The starting design is a 66-residue minibinder that lays its second helix across a helix and the neighbouring strands of its target, a gene transfer agent protein.

Target sequence: MSYSVAAALQAAIYQQIAGNVSVAALVGSDIFDAPPTGTPPATYVTLGPESVRDRSDKTGNGARHDLTVSVVSDAAGFQTAKEVAAAVNDALDQPLPALSRGVLISLTFLKARAKLTDSGALRRIDLSFRALVEDT

Starting binder sequence: DPELDASIDSVPFEGESARLTARLKALRGRMSNRDRLEFFFIALDYVEGNVEVSRRRARRFLRRVS

Backbone model:
């Protein structure tokens, strides 16, 4: 049950990001639902990780899905990653397509975090979101 | 740890940057999702050493919400 809703939510988020014209202008089709294998593109978006929590002591059958969307770039400085992150956040601030399972009640941006990875060669911005989903 | 970790609450803003970001922190409850990301960008610019860029972004933000 919870895994089916998680898959439906991930698919809807993927479609929303991949279908956004501003994101596509910045990264093309380099949006992945798992870390890329081999040599990654210079700038890309990846989905995950996700965690699911039931809403204890609440009425209804809702669950909270906390998920991360990450922007990774080998550009010097964070400007490229910031532009992609803003476009992703704007895309997810618009209504998502209907989930194949469950009902999305809300999707909220929680926070962002920037990192240097790969010994300073890559810049990464992690965007944290919380989805409230009802599975009826 | 040499890892850059730019979150709003972890950045030791100083001088004018501290004054500007204190005003922004007071407005957190009224920020949209985009506003909260823009506030993160102010922190990131500062940590990168782009202090005047950070300050200009903060001043622009404050003018918009005032």

All structures and binding outcomes described here are computed, and none is a laboratory measurement.

The binder's Leu37, Phe40, Phe41 and Leu44 form a hydrophobic strip that covers the target from Phe109 at one end to Phe78 at the other. Around it, the binder's Asn33 and Arg36 make hydrogen bonds, while its Asp5, Arg34 and Asp45 form salt bridges with the target's Arg113, Asp90 and Lys82, respectively. Each candidate makes one replacement in the reference, meaning the best design so far, and is compared with it. The starting design is the first reference.

Q: What happens on changing the binder's leucine 44 to methionine?

A: The candidate is predicted to bind far worse. Leu44 sits against the target's Phe78, Lys82 and Ala114, and methionine keeps these neighbours while also reaching Ile125. The contacts alone do not explain the loss, though a flexible, unbranched chain may fill the space less snugly than leucine.

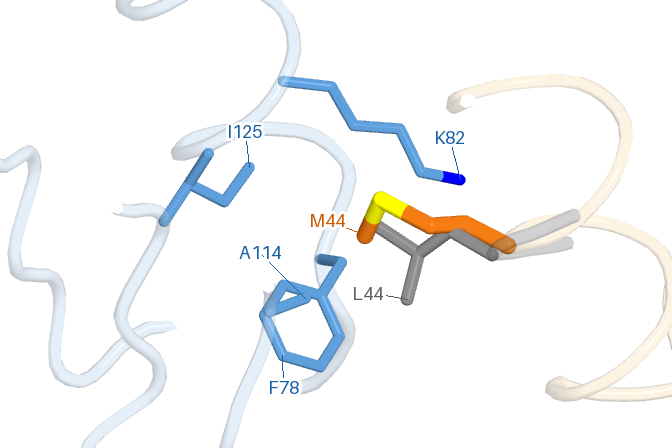
Leucine 44 to methionine, with the old side chain in gray, the new one in orange, and target Phe78, Lys82, Ala114 and Ile125 in blue. Dashes in these pictures mark polar contacts in a single prediction; the discussion ignores those that don't recur across predictions.

Q: How does aspartate 45 to proline fare, one residue along the helix?

A: It brings a large predicted loss. Asp45 pairs with the target's Lys82, whereas the proline candidate cannot be placed reliably on the target, so its contacts are unknown. Proline has neither a charge nor a backbone amide hydrogen, and it probably disturbs the binding helix as well as removing the salt bridge.

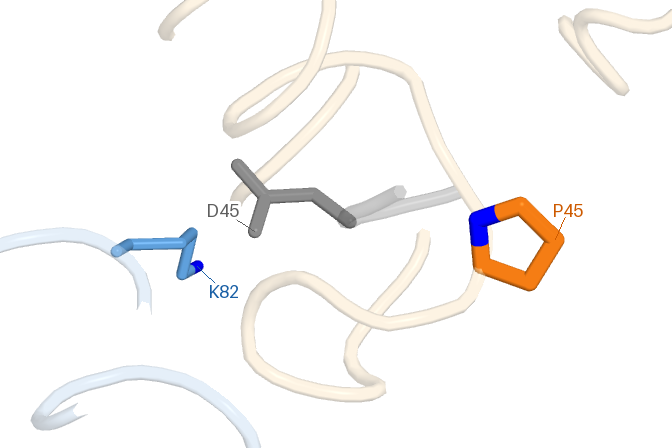
Aspartate 45 to proline, with the candidate overlaid on the reference pose beside target Lys82.

Q: What about leucine 44 to isoleucine, a side chain of the same size?

A: Predicted affinity is lower. Isoleucine meets the same target residues, Phe78, Lys82 and Ala114, and the binder's Glu48 even gains a salt bridge to target Arg123. Shape is a likely cause, since isoleucine branches closer to the backbone and suits a helix somewhat less well.

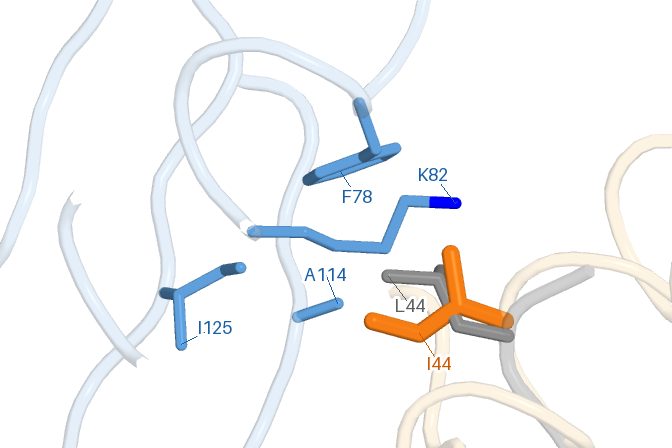
Leucine 44 to isoleucine, among target Phe78, Lys82, Ala114 and Ile125.

Q: What follows from leucine 44 to tryptophan?

A: The calculation strongly disfavors it. Tryptophan still touches the target's Phe78 and Ala114 but loses Lys82, and the binder's Glu48 comes away from Phe78. The double ring seems too bulky to settle where leucine does.

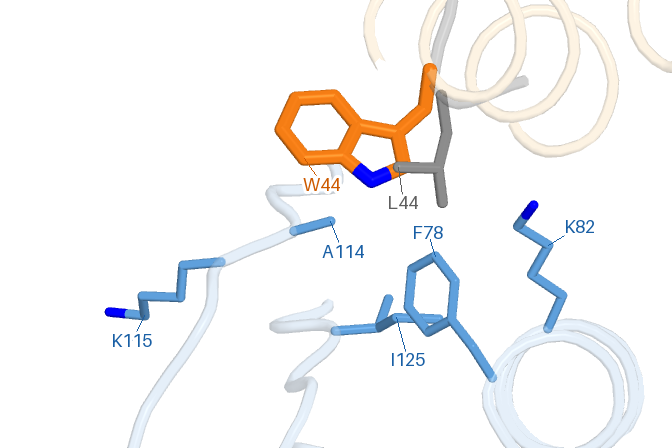
Leucine 44 to tryptophan, with target Phe78, Lys82, Ala114, Lys115 and Ile125.

Q: At the other end of the strip, what does leucine 37 to phenylalanine do?

A: This candidate is predicted to bind much worse. Leu37 rests on the target's Ala86, Asn89 and Phe109, and the ring adds Ala85 and Leu127. Nearby, the binder's Asn33 trades its hydrogen bonds with target Asn89 and Asp93 for one to the Leu107 backbone. The extra bulk may unsettle its surroundings at a cost that the new contacts, including a salt bridge from binder Glu48 to target Lys82, do not repay.

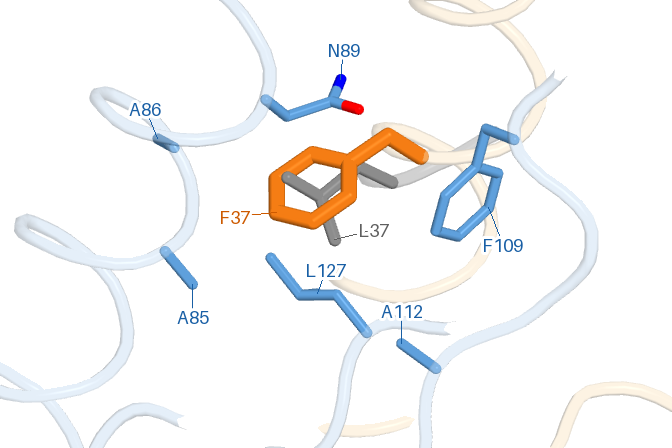
Leucine 37 to phenylalanine, with target Ala85, Ala86, Asn89, Phe109, Ala112 and Leu127.

Q: And leucine 37 to proline?

A: The result is a predicted loss. Proline keeps the target's Asn89 and Phe109 but no longer reaches Ala86, and the binder's Asn33 again loses its hydrogen bonds to Asn89 and Asp93. A smaller side chain and a strained helix plausibly outweigh gains elsewhere, such as a backbone hydrogen bond from binder Pro2 to target Leu116.

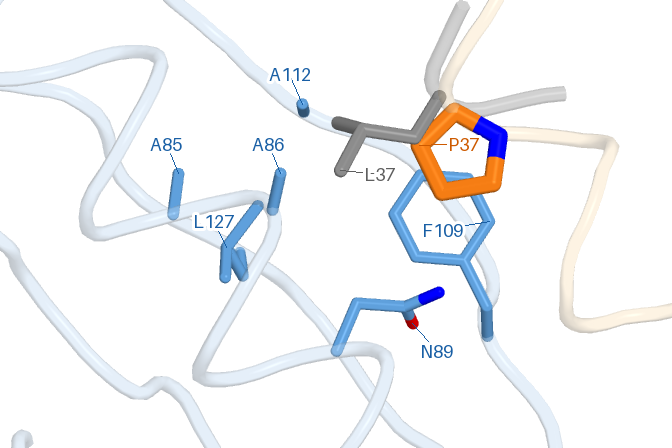
Leucine 37 to proline, near target Ala85, Ala86, Asn89 and Phe109.

Q: How does leucine 44 to tyrosine compare with the reference?

A: Its predicted affinity is far lower. Like tryptophan, tyrosine keeps the target's Phe78 and Ala114 but loses Lys82, and the binder's Glu48 leaves Phe78. The whole binder shifts, and its Glu3 forms a salt bridge with target Lys111. That movement suggests the ring does not fit the original arrangement.

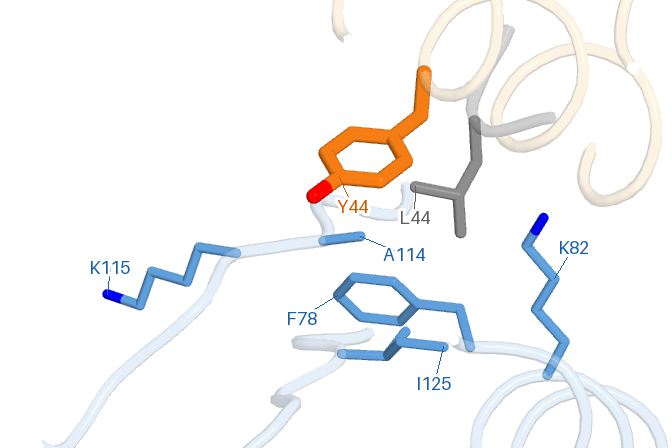
Leucine 44 to tyrosine, beside target Phe78, Lys82, Ala114, Lys115 and Ile125.

Q: What is the effect of arginine 34 to valine, early in the second helix?

A: It gives a predicted gain, and this candidate becomes the reference. Arg34 lies against the target's Asp90 in a salt bridge, while valine only grazes Asn89, Asp90 and Asp93. The contacts offer no clear reason for the gain. One possibility is that the salt bridge returns less than it costs to immobilize arginine and strip water from both charges.

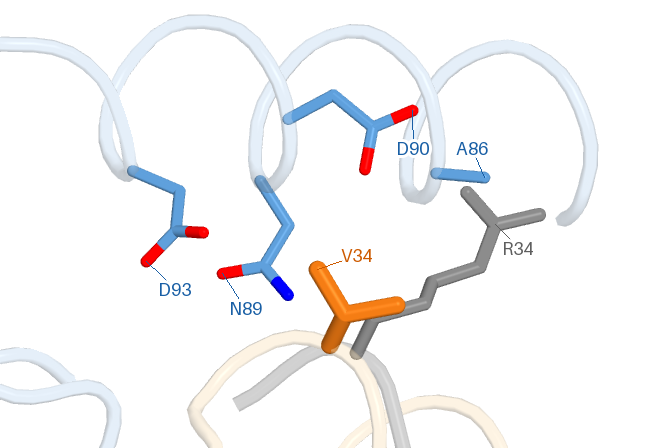
Arginine 34 to valine, facing target Ala86, Asn89, Asp90 and Asp93.

Q: With Val34 in place, what comes of valine 47 to alanine?

A: The candidate is predicted to bind better, so Ala47 joins the reference. Neither side chain makes lasting contact with the target, so the effect is presumably indirect. Alanine favors helices more than valine does and may steady the binding helix.

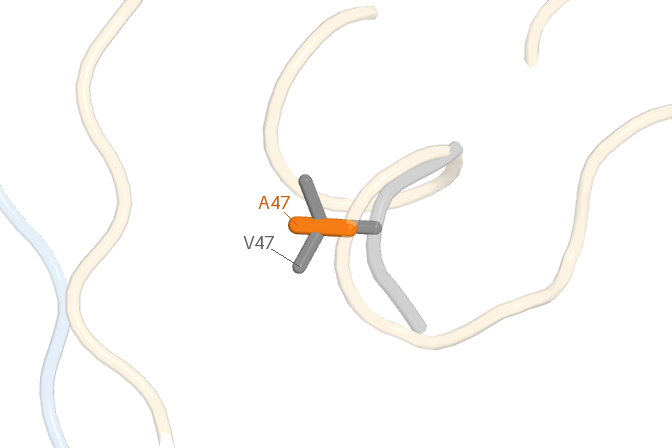
Valine 47 to alanine, with no target residue near enough to show.

Q: What about aspartate 1 to isoleucine, at the tip of the binder's opening loop?

A: Predicted affinity is about the same, and the reference keeps Asp1. Aspartate touches the target's Ser119, whereas isoleucine just brushes Leu116. Chain ends are often mobile, which may make either contact worth little.

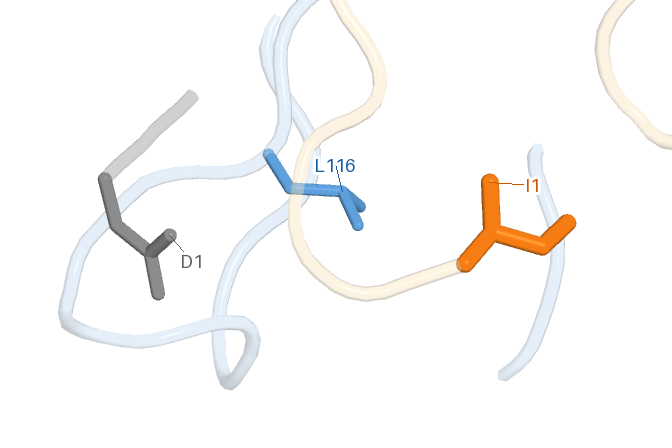
Aspartate 1 to isoleucine near target Leu116, with the old binder overlaid on the new pose.

Q: In the first helix, how does arginine 28 to tyrosine fare?

A: It is favored by the calculation and is carried forward with Val34 and Ala47. Arg28 has no stable partner on the target, but tyrosine lies against Leu110 and hydrogen-bonds to its backbone. A ring tipped with a hydroxyl appears well suited to a strand offering both nonpolar surface and polar backbone atoms. Elsewhere, binder Glu48 exchanges a hydrogen bond to the target's Phe78 backbone for a salt bridge with Lys82.

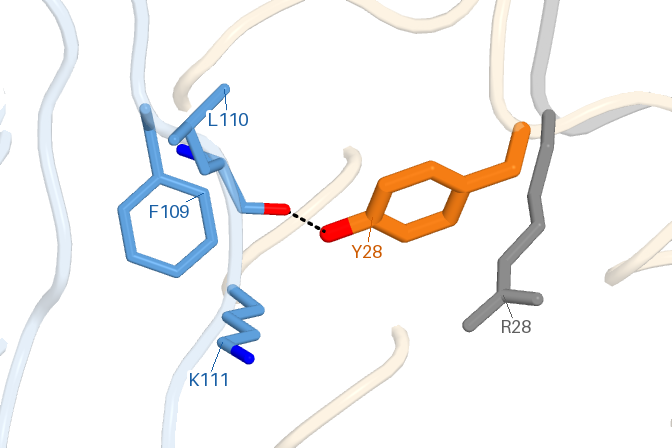
Arginine 28 to tyrosine, alongside target Phe109, Leu110 and Lys111.

Q: What if the next replacement is tyrosine 28 to tryptophan?

A: A large predicted loss follows, and Tyr28 stays. Tryptophan leans on the target's Phe109 and gives up both the packing and the hydrogen bond at Leu110. The binder's Asn33 also loses its bond to target Asp93. Aromatic character alone does not seem to be enough here.

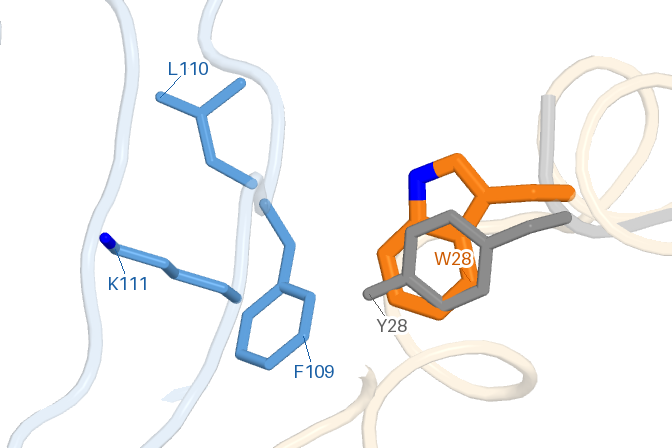
Tyrosine 28 to tryptophan, alongside target Phe109, Leu110 and Lys111.

Q: What does aspartate 45 to glutamate do?

A: Predicted binding is essentially unchanged, so Asp45 remains. Both acids form the salt bridge with the target's Lys82, whose flexible side chain can probably accommodate the difference in length.

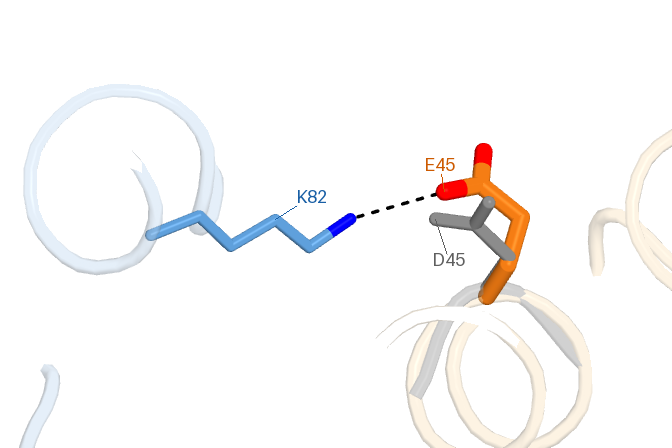
Aspartate 45 to glutamate, opposite target Lys82.

Q: How does leucine 37 to methionine turn out?

A: The candidate is predicted to bind worse. Methionine retains the target's Ala86, Asn89 and Phe109 and adds Ala85. Farther off, binder Ser7 meets target Arg113, while binder Glu48 loses its salt bridge to target Lys82. As with phenylalanine, reaching more of the target seems to count for less than having leucine's shape.

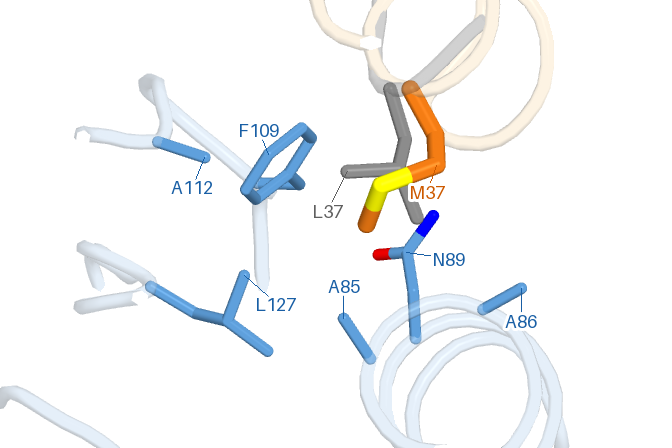
Leucine 37 to methionine, among target Ala85, Ala86, Asn89, Phe109, Ala112 and Leu127.

Q: What happens with arginine 36 to tyrosine?

A: It is heavily disfavored by the calculation. Arg36 both lies against the target's Phe109 and hydrogen-bonds to its backbone, and tyrosine keeps only the packing. The binder's opening loop also rearranges its backbone hydrogen bonds, and Asp5 loses its salt bridge to target Arg113. Both the local and the distant changes may contribute.

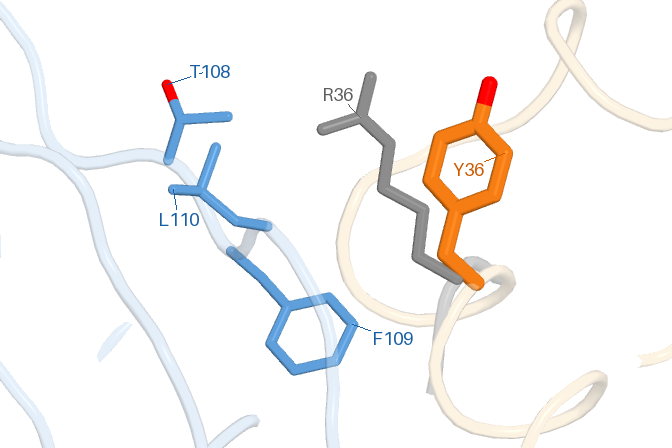
Arginine 36 to tyrosine, next to target Thr108, Phe109 and Leu110.

Q: What is the result of leucine 44 to phenylalanine?

A: Predicted affinity is much lower. The ring keeps leucine's target neighbours, Phe78, Lys82 and Ala114, but the binder's Leu4, Phe40 and Glu48 lose touch with target Ala114, Ile125 and Phe78, respectively. Although binder Val34 now meets target Asp93, the pattern suggests that the ring wedges the surfaces around it apart.

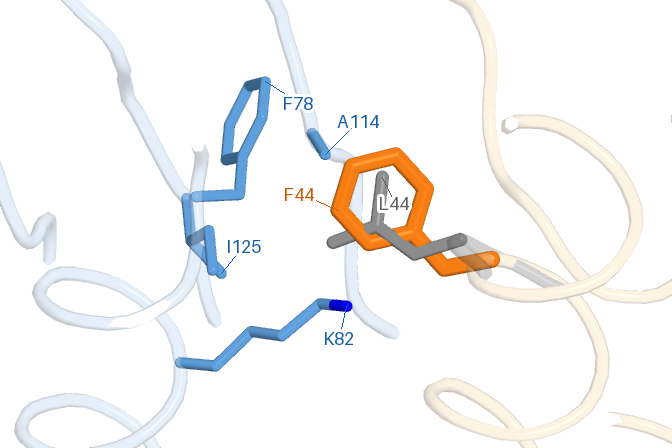
Leucine 44 to phenylalanine, with target Phe78, Lys82, Ala114 and Ile125.

Q: And arginine 36 to methionine?

A: This replacement produces a large predicted loss. Methionine still rests on the target's Phe109 but cannot donate a hydrogen bond to its backbone. Binder Leu4 also leaves target Ala114, and binder Asn33 loses its bond to the target's Leu107 backbone. Since tyrosine also preserves the packing and fares poorly, arginine's charged, hydrogen-bonding tip is probably what matters.

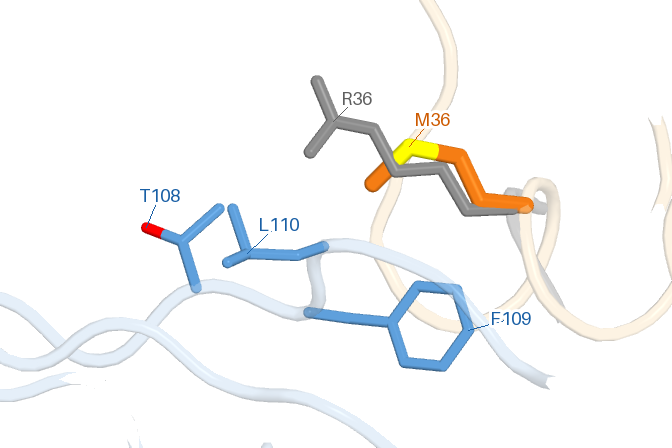
Arginine 36 to methionine, next to target Thr108, Phe109 and Leu110.

The best design of the series combines arginine 28 to tyrosine, arginine 34 to valine and valine 47 to alanine. It is predicted to bind far better than the starting design, and its interface is modelled with confidence.

Final binder sequence: DPELDASIDSVPFEGESARLTARLKALYGRMSNVDRLEFFFIALDYAEGNVEVSRRRARRFLRRVS

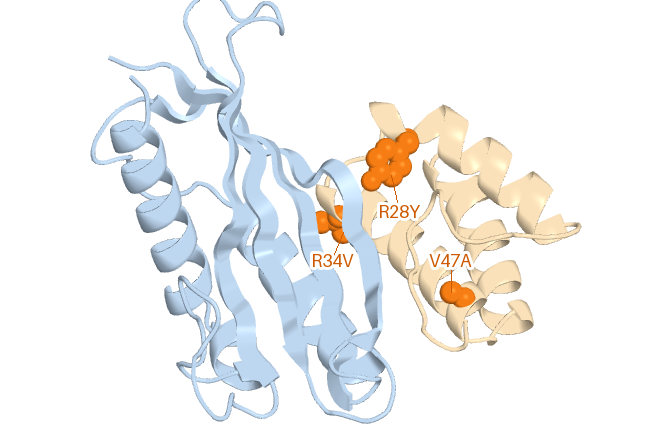
The whole final complex, with the target in pale blue, the binder in pale orange and the side chains that differ from the start as orange spheres.

Against this target, the predictions favor an unbroken helix carrying a closely fitted hydrophobic strip. Leucine is preferred to every alternative tried at binder position 37, over target Ala86, Asn89 and Phe109, and at position 44, against target Phe78, Lys82 and Ala114. Between them, the binder's Phe40 covers the target strand around Ala112 to Ala114 and Phe41 covers the target helix, though neither is varied here.

Around the strip, the calculation favors side chains that both pack against the target strand and hydrogen-bond to its backbone: binder Tyr28 at Leu110 and binder Arg36 at Phe109. Either acid serves at position 45, opposite target Lys82. Valine is preferred to arginine at the peripheral position 34, and alanine to valine at 47, outside the contact surface. In the final model, the binder's Asn33 adds hydrogen bonds and its Glu48 also pairs with Lys82, while its Leu4 and Ala6 bond backbone to backbone with target Leu116 and Ala114, and its Asp5 pairs with target Arg113.

The predictions argue against proline in the binding helix, aromatic rings or methionine at 37 and 44, tryptophan at 28, and giving up arginine at 36. Touching more of the target does not by itself raise predicted affinity, so judge each replacement also by what happens to its neighbours.